# Changing an antibody against LptE, residue by residue

The target is LptE from an Oceanospirillaceae bacterium, a lipoprotein that helps assemble lipopolysaccharide in the outer membrane.

Target sequence: MRLNKLSTYMISMVLVLSLSACGYQLRGISQQANLPSAISVYADEPQLANAVVEALSKAQVKVTLAKQVVNMSEDIAQIADVRFIDTQAKATELLYDSNGEPILWRYSINTTMLLGNSDDTKAYNLQEYTQVELSTDTSSGSANDLIISTSWENLYTAIGKRALSILGRQP

The site spans the helix bearing P46 and V53, the helix bearing W152, and neighbouring strands and loops, including D44, E45, L65 and K67. The binder is an antibody Fv.

Starting design: VH: EVQLVESGGGLVQPGRSLKLSCLASGSDFSKYNMKWIRQAPGKGLEWVASIHTIPNVKYYADTVKGRFTISRDNARNTLYLQMTSLRSEDTALYYCAAERKYDFFLGIGFWGPGTVVTVSS VL: EIVLTQSPTTMAASPGEKVTLNCLASSSVYFMTWYQQKSGASPKLWIYGTDDLASGVPNRFSGSGSGTSYSLAISSMEAEDVATYYCLHNNYFKSITFGAGTKLELK

Co-folded model of the target and the binder:
């Protein structure tokens, strides 16, 4: 096919636009396409379990919650596909008012995410944190309670989304 | 095994305040998510409030939000419920209840005997 | 918010009879918890994680279900099983919901 210069530019422009659209769509789809249809989950903290299950359920993954294994002998074969251990939620005082009352906090969650069975376990350290400003005014107690609860909920949601992203990138 | 004993119930007039306490013993109180659950005479169980081991995380039922405050003092192994603007529909037996932080499948496994709150003119 | 509907409200059963108590959730939940409360006593954890018996619960009790529909069953009714049974859904970030209870009586 022989194209003049104008026809060549038009074909090149269409090809470039097509590649850009396909590339964007394919990257989004590939992150979601690696998720299993069903998975078992163990977490050592109920708020973390709920956040991970919520993230997986929104991504159309059937979730089974595994119970804590108490017997060490024959239960190894029933280890959950994904396990979260050593989960810690910490609140650290960063700044104080003139009366010595804390007004700025760092809230952090740390957990270890384990994938696979006992022969080939992959470990991922997950951390989320935020700074939370609270009023020391005595009339602001209910408002502070809502900020605190919402801040922790957002951190657990972020951990759940990070866990989902890690699971979606597995071969 | 944690053991729970509530106190501070009594007869109060509508609009008044009352503070309930729950003393925990026999186990490390700081490892338990704590709850207040009430039961009106002849009625079912109703969740009132929760306070978690996650620092300062609290939740309230819509029926008590803004009037009740849950708090805990881990050094004294004590859970509190500060009740204000009390109404006749707050009349109930108030239970202190606990669930272990790490065994969430077990749910609320430990209950106190309850303390009676009566709100009447 | 999730509403738990227990049925029947009241049930009577003869000794040895099979009993089934139902709990219907307004939307899907991951597991169900059951409590037994005898007259004048605090509630006791009875079944957790849908189908696991709490410590000291007789093997004649069982739990089952998934999604929105859950059941507590007694394979053979005994006099000591007279109680009110509550189902519960625990959302650790939001709220706790109890069913209204099923009162089980001896016929």
């Amino acid at each position: 096919m022989r194209l003049n210069k104008l026809s060549t530019y038009m074909i090149s422009m269409v090809l470039v636009l097509s590649l850009s659209a396909c590339g964007y769509q394919l990257r989004g789809i590939s992150q979601q396409a690696n998720l299993p249809s069903a998975i078992s989950v163990y977490a050592d903290e109920p708020q973390l379990a709920n956040a991970v299950v919520e993230a997986l359920s929104k991504a159309q993954v059937k979730v089974t919650l595994a119970k804590q294994v108490v017997n060490m002998s024959e239960d190894i074969a029933q280890i959950a596909d994904v396990r979260f251990i050593d989960t810690q939620a910490k609140a650290t005082e960063l700044l104080y008012d003139s009366n010595g009352e804390p007004i700025l906090w760092r809230y952090s969650i740390n957990t270890t995410m384990l994938l696979g069975n006992s022969d080939d376990t992959k470990a991922y350290n997950l951390q989320e944190y935020t700074q939370v400003e609270l009023s020391t005014d005595t009339s602001s107690g209910s408002a502070n309670d809502l900020i605190i609860s919402t801040s922790w909920e957002n951190l657990y949601t972020a951990i759940g989304k990070r866990a989902l992203s890690i699971l979606g990138r597995q071969p | 095994e944690v053991q729970l004993v509530e106190s501070g119930g009594g007869l109060v007039q509508p609009g008044r305040s009352l503070k309930l306490s729950c003393l925990a013993s026999g186990s490390d109180f700081s490892k338990y998510n704590m709850k207040w659950i009430r039961q009106a005479p002849g009625k079912g169980l109703e969740w009132v409030a929760s306070i978690h081991t996650i620092p300062n995380v609290k939740y309230y039922a819509d029926t008590v939000k803004g009037r009740f405050t849950i708090s805990r003092d881990n050094a004294r192994n004590t859970l509190y419920l500060q009740m204000t603007s009390l109404r006749s529909e707050d009349t109930a037996l108030y239970y202190c209840a606990a669930e272990r932080k790490y065994d969430f499948f077990l749910g609320i496994g430990f209950w106190g005997p309850g303390t009676v709150v009566t709100v009447s003119s | 918010e999730i509403v738990l509907t227990q049925s029947p409200t009241t049930m009577a059963a003869s000794p040895g009879e099979k009993v089934t108590l139902n709990c219907l959730a307004s939307s899907s939940v991951y597991f169900m918890t059951w409590y037994q409360q005898k007259s004048g006593a605090s509630p006791k954890l009875w079944i957790y994680g849908t189908d696991d018996l709490a410590s000291g619960v007789p093997n004649r009790f069982s739990g089952s279900g998934s999604g929105t529909s859950y059941s507590l069953a007694i394979s053979s009714m005994e006099a000591e099983d007279v109680a009110t049974y509550y189902c519960l859904h625990n959302n650790y970030f939001k709220s706790i919901t109890f069913g209204a209870g099923t009162k089980l009586e001896l016929k």

Numbering is sequential along each chain. Antibody residues are marked heavy or light, and unmarked residues belong to the target. Every structure here is predicted, and every binding outcome is inferred from those structures without measurement. Each variant is built on the best design so far and compared with it.

## Heavy P55T

What happens when threonine replaces this CDR-H2 proline?

Prediction: The modelled interaction gets much stronger, and the change is carried forward. Proline touches A89, A91 and W152, whereas threonine concentrates on W152. The antibody repositions: heavy I54 leaves Q47, W152 and Y156, heavy V57 reaches S149, and heavy Y102 meets E45 and hydrogen-bonds to the T87 backbone. Removing proline's rigid ring may let the loop settle more favorably.

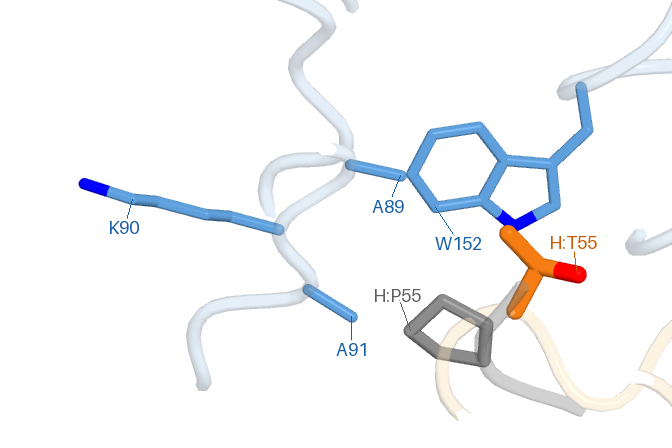
Heavy P55T near A89, A91 and W152, with the old side chain gray, the new one orange and target residues blue. In every panel, a dashed line is a polar contact in that particular model; the discussion ignores those that don't recur across predictions.

## Heavy Y102N

How does asparagine compare with tyrosine here in CDR-H3?

Prediction: The modelled interaction stays about the same, so tyrosine remains. It lies against D44 and E45 and bonds to the T87 backbone, while the shorter asparagine only grazes D44 and T87. The contacts do not explain why this loss costs so little.

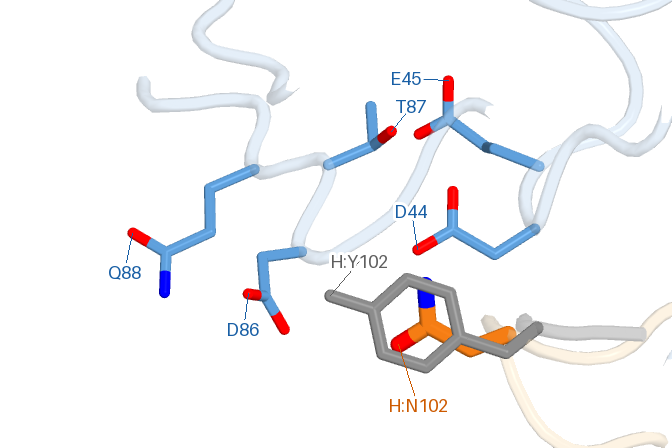
Heavy Y102N beside D44, E45 and T87.

## Heavy V57Y

What does an aromatic ring do at this CDR-H2 position?

Prediction: It makes the modelled interaction much weaker. Valine nestles against S149 and W152. Tyrosine keeps S149 but trades W152 for Q47, which suggests the ring is too bulky for valine's place.

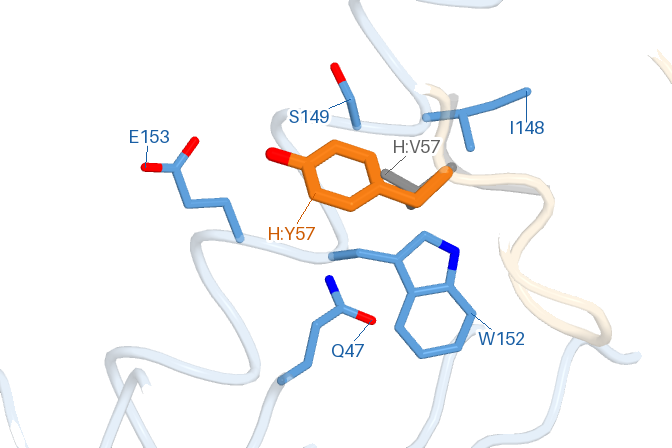
Heavy V57Y among Q47, S149 and W152.

## Light F31P

What follows from putting proline here in CDR-L1?

Prediction: The modelled interaction weakens. Phenylalanine touches L65 and K67, but proline makes no lasting target contact, and neighbouring light Y30 loses V63. Lost hydrophobic cover, a constrained backbone or both could be responsible.

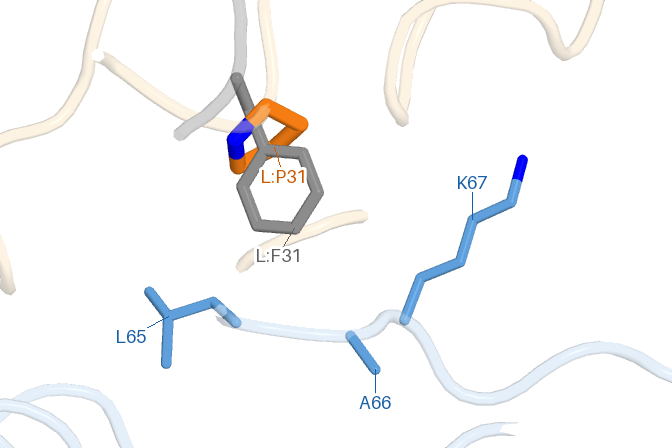
Light F31P beside L65 and K67.

## Light G49P

How does proline fare in place of this CDR-L2 glycine?

Prediction: A much weaker modelled interaction results. Glycine's backbone hydrogen-bonds to K67, whereas proline merely rests against that residue. The bonds from heavy Y102 to T87 and heavy D103 to Y42 also disappear. Proline probably cannot adopt the backbone geometry that glycine allows.

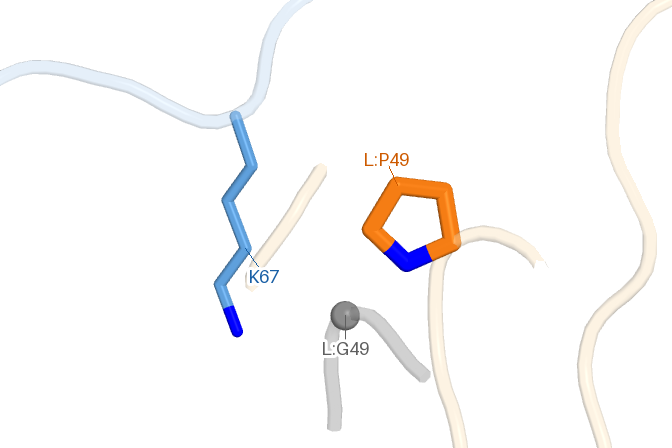
Light G49P next to K67.

## Light D52A

What if this CDR-L2 aspartate becomes alanine?

Prediction: The modelled interaction becomes much weaker. Aspartate forms a salt bridge with K67, while alanine has no consistent contact with the target. The change removes both charge and reach, so either could matter.

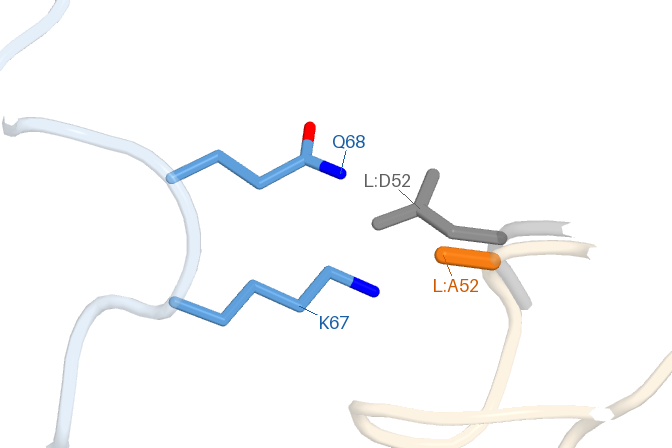
Light D52A near K67 and Q68.

## Light D52N

And if the same aspartate becomes asparagine?

Prediction: Here too the modelled interaction is much weaker, and aspartate stays. Asparagine is similar in size but neutral, and the salt bridge gives way to a faint contact with K67. Together, the two substitutions point to negative charge as the useful property.

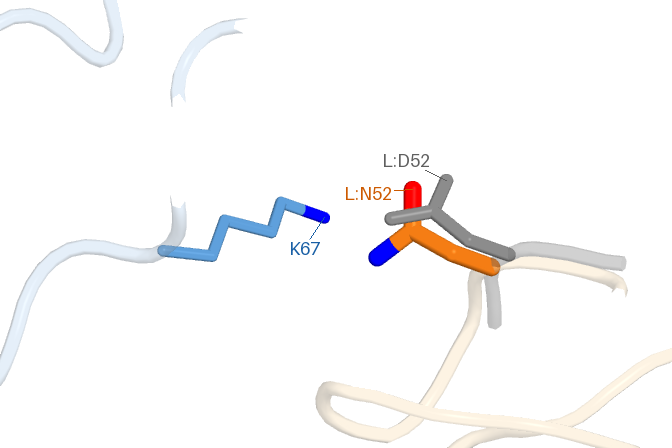
Light D52N facing K67.

## Heavy V57I

What is the effect of lengthening this valine to isoleucine?

Prediction: The modelled interaction gets weaker. Both side chains touch S149 and W152, so the local contacts offer no explanation. Farther away, light Y30 loses V63 and light Y92 loses A49, hinting that the extra carbon nudges the antibody's placement.

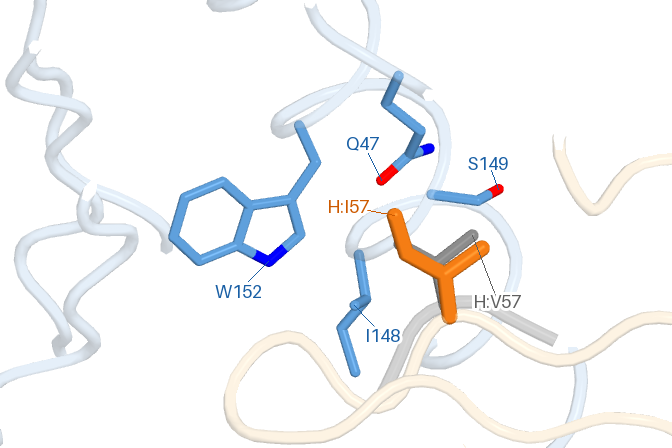
Heavy V57I beside S149 and W152.

## Heavy H52F

How does phenylalanine compare with this CDR-H2 histidine?

Prediction: The modelled interaction gets stronger, and phenylalanine joins heavy T55 in the best design so far. Histidine only brushes E45 and Q47, while phenylalanine sits against P46 and Q47. A nonpolar ring plausibly suits the exposed proline better.

Heavy Y59 also gains a hydrogen bond to E153, heavy K101 a salt bridge with E45, and heavy F104 a contact with D44. These may help offset the lost bonds from heavy D103 to Y42 and light Y30 to V63.

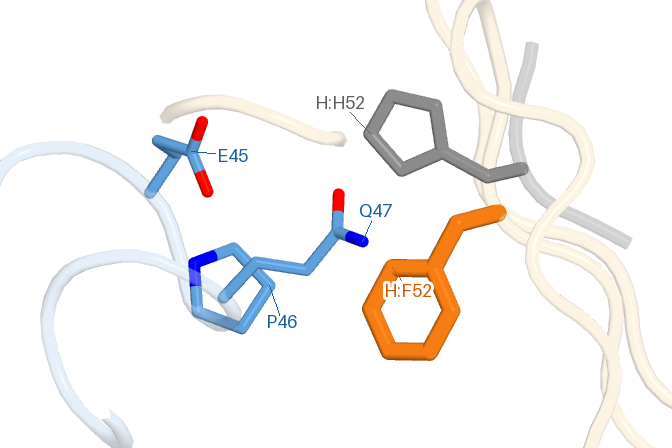
Heavy H52F beside E45, P46 and Q47.

## Light F31L

What happens with leucine at this CDR-L1 position?

Prediction: Little changes in the modelled interaction, and phenylalanine is retained. Its ring rests on L65, which leucine scarcely reaches. Close aromatic packing therefore seems dispensable, and proline's earlier penalty may owe more to its effect on the loop.

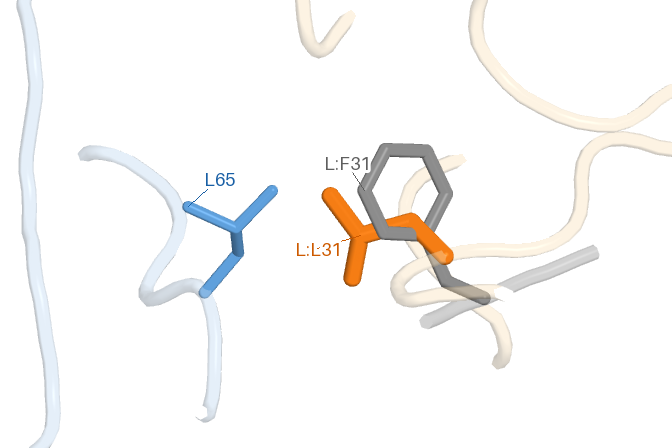
Light F31L next to L65.

## Heavy F52N

What does a small polar side chain do in place of this CDR-H2 ring?

Prediction: The modelled interaction weakens sharply. Asparagine gives up P46 and keeps only a marginal contact with Q47. The bonds from heavy Y59 to E153 and heavy K101 to E45 vanish too. With histidine also trailing phenylalanine, this spot appears to favor a large nonpolar surface.

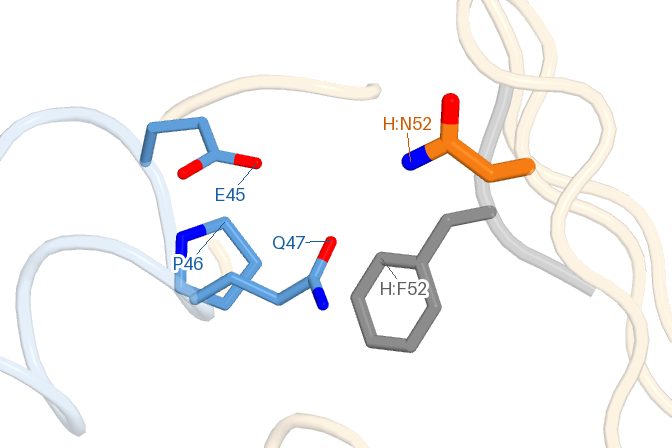
Heavy F52N near P46 and Q47.

## Heavy V57L

How does leucine compare with this valine?

Prediction: The modelled interaction is weaker, so valine stays. Leucine keeps S149 and W152 and adds Q47, but heavy K58 loses its packing against D145, and heavy K101 its salt bridge with E45. All three larger replacements fare worse, suggesting that extra bulk here disturbs the wider fit.

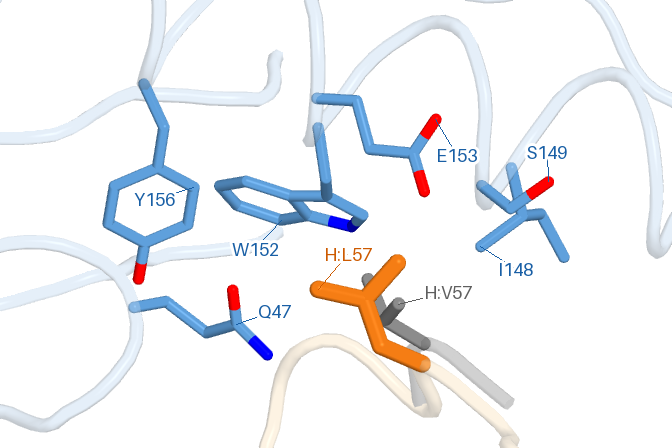
Heavy V57L among Q47, S149 and W152.

## Light Y30F

What comes of removing this CDR-L1 tyrosine's hydroxyl?

Prediction: The modelled interaction holds roughly steady, and the change is not carried forward. Phenylalanine preserves the contacts with V53, V63 and L65 and adds T64, while light K94 gains a salt bridge with E153. The hydroxyl seems unnecessary on this hydrophobic patch.

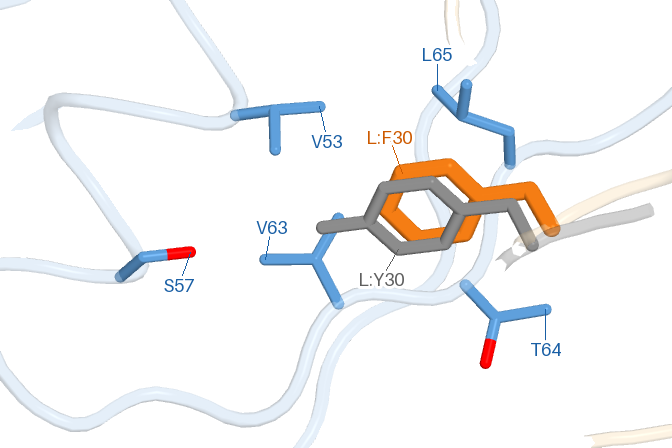
Light Y30F beside V53, V63, T64 and L65.

## Heavy F105Y

What comes of adding a hydroxyl to this CDR-H3 ring?

Prediction: There is no clear difference in the modelled interaction, so phenylalanine stays. Both rings lie along K67 and Q68, though tyrosine no longer touches Y42. That contact appears to matter little.

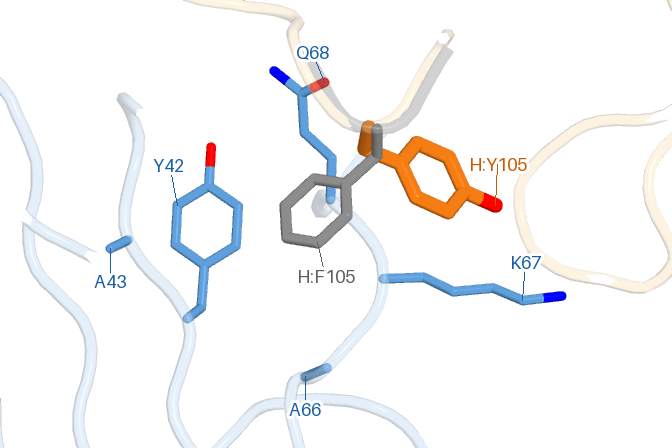
Heavy F105Y near Y42, K67 and Q68.

## Light Y30P

What if proline replaces this CDR-L1 tyrosine?

Prediction: The modelled interaction gets weaker. Tyrosine spans V53, V63 and L65, but proline reaches only L65. Since phenylalanine is tolerated, broad hydrophobic coverage is probably what counts, although proline may also distort the loop.

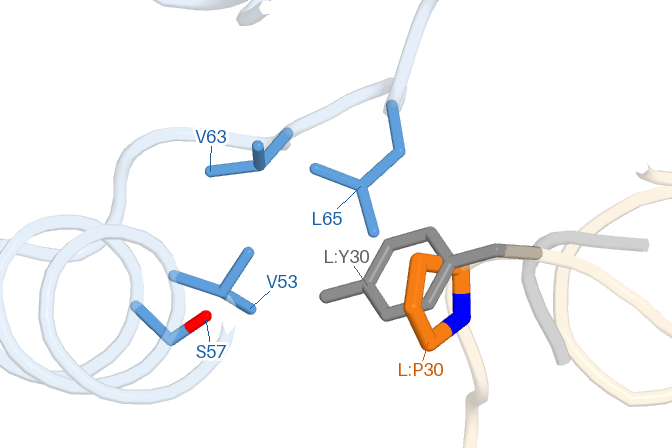
Light Y30P near V53, V63 and L65.

## Heavy T55P

How does the original proline fare with heavy F52 now present?

Prediction: It leaves the modelled interaction much weaker, and threonine is kept. Both residues touch W152 and bond to it through the backbone, and proline adds A89 and A91. However, the antibody moves again: heavy I54 regains Q47, W152 and Y156, while heavy F52 loses P46, heavy V57 loses S149 and heavy K58 loses its packing against D145. Overall placement seems to outweigh the extra local contacts.

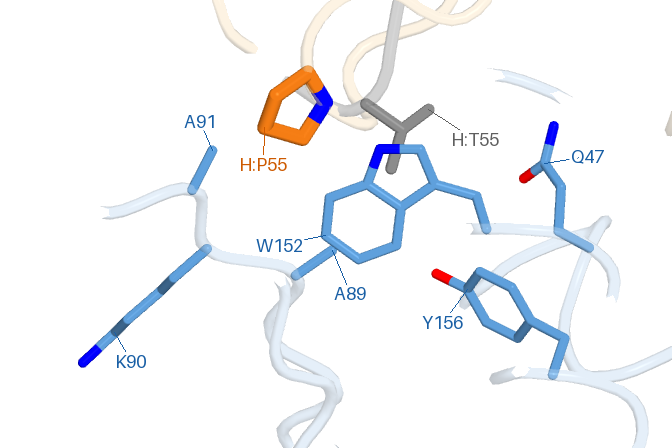
Heavy T55P near A89, A91 and W152.

## The resulting design

The best design overall carries heavy H52F + heavy P55T. Its modelled interaction is much stronger than the starting design's, and its interface is predicted with confidence.

Final design: VH: EVQLVESGGGLVQPGRSLKLSCLASGSDFSKYNMKWIRQAPGKGLEWVASIFTITNVKYYADTVKGRFTISRDNARNTLYLQMTSLRSEDTALYYCAAERKYDFFLGIGFWGPGTVVTVSS VL: EIVLTQSPTTMAASPGEKVTLNCLASSSVYFMTWYQQKSGASPKLWIYGTDDLASGVPNRFSGSGSGTSYSLAISSMEAEDVATYYCLHNNYFKSITFGAGTKLELK

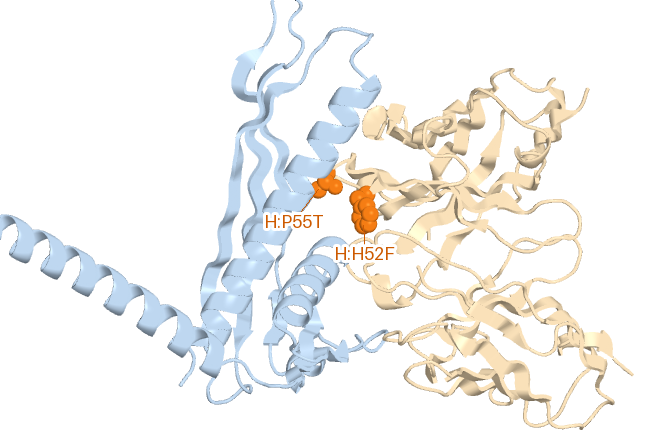
The whole final complex, with the target pale blue, the binder pale orange and the side chains that differ from the start as orange spheres.

## What this target wants from a binder

In CDR-H2, the predictions favor a nonpolar aromatic ring at heavy 52 against P46 and Q47, threonine over proline at heavy 55 beside W152, and a compact valine at heavy 57 against S149 and W152.

At K67, they favor a negative charge at light 52 and glycine's backbone hydrogen bond at light 49. Over V53, V63 and L65, they favor a broad ring at light 30, either tyrosine or phenylalanine.

Light 31 tolerates leucine, heavy 102 asparagine and heavy 105 tyrosine, with no clear predicted gain. The model also includes salt bridges from heavy K58 to D145, heavy K101 to E45 and light D51 to K67, and it places heavy F104 and light F93 against P46 and A49, but no variant tests these residues directly.

The predictions argue against enlarging heavy 57, making heavy 52 small and polar, neutralizing light 52, or placing proline at heavy 55 or at light 30, 31 or 49.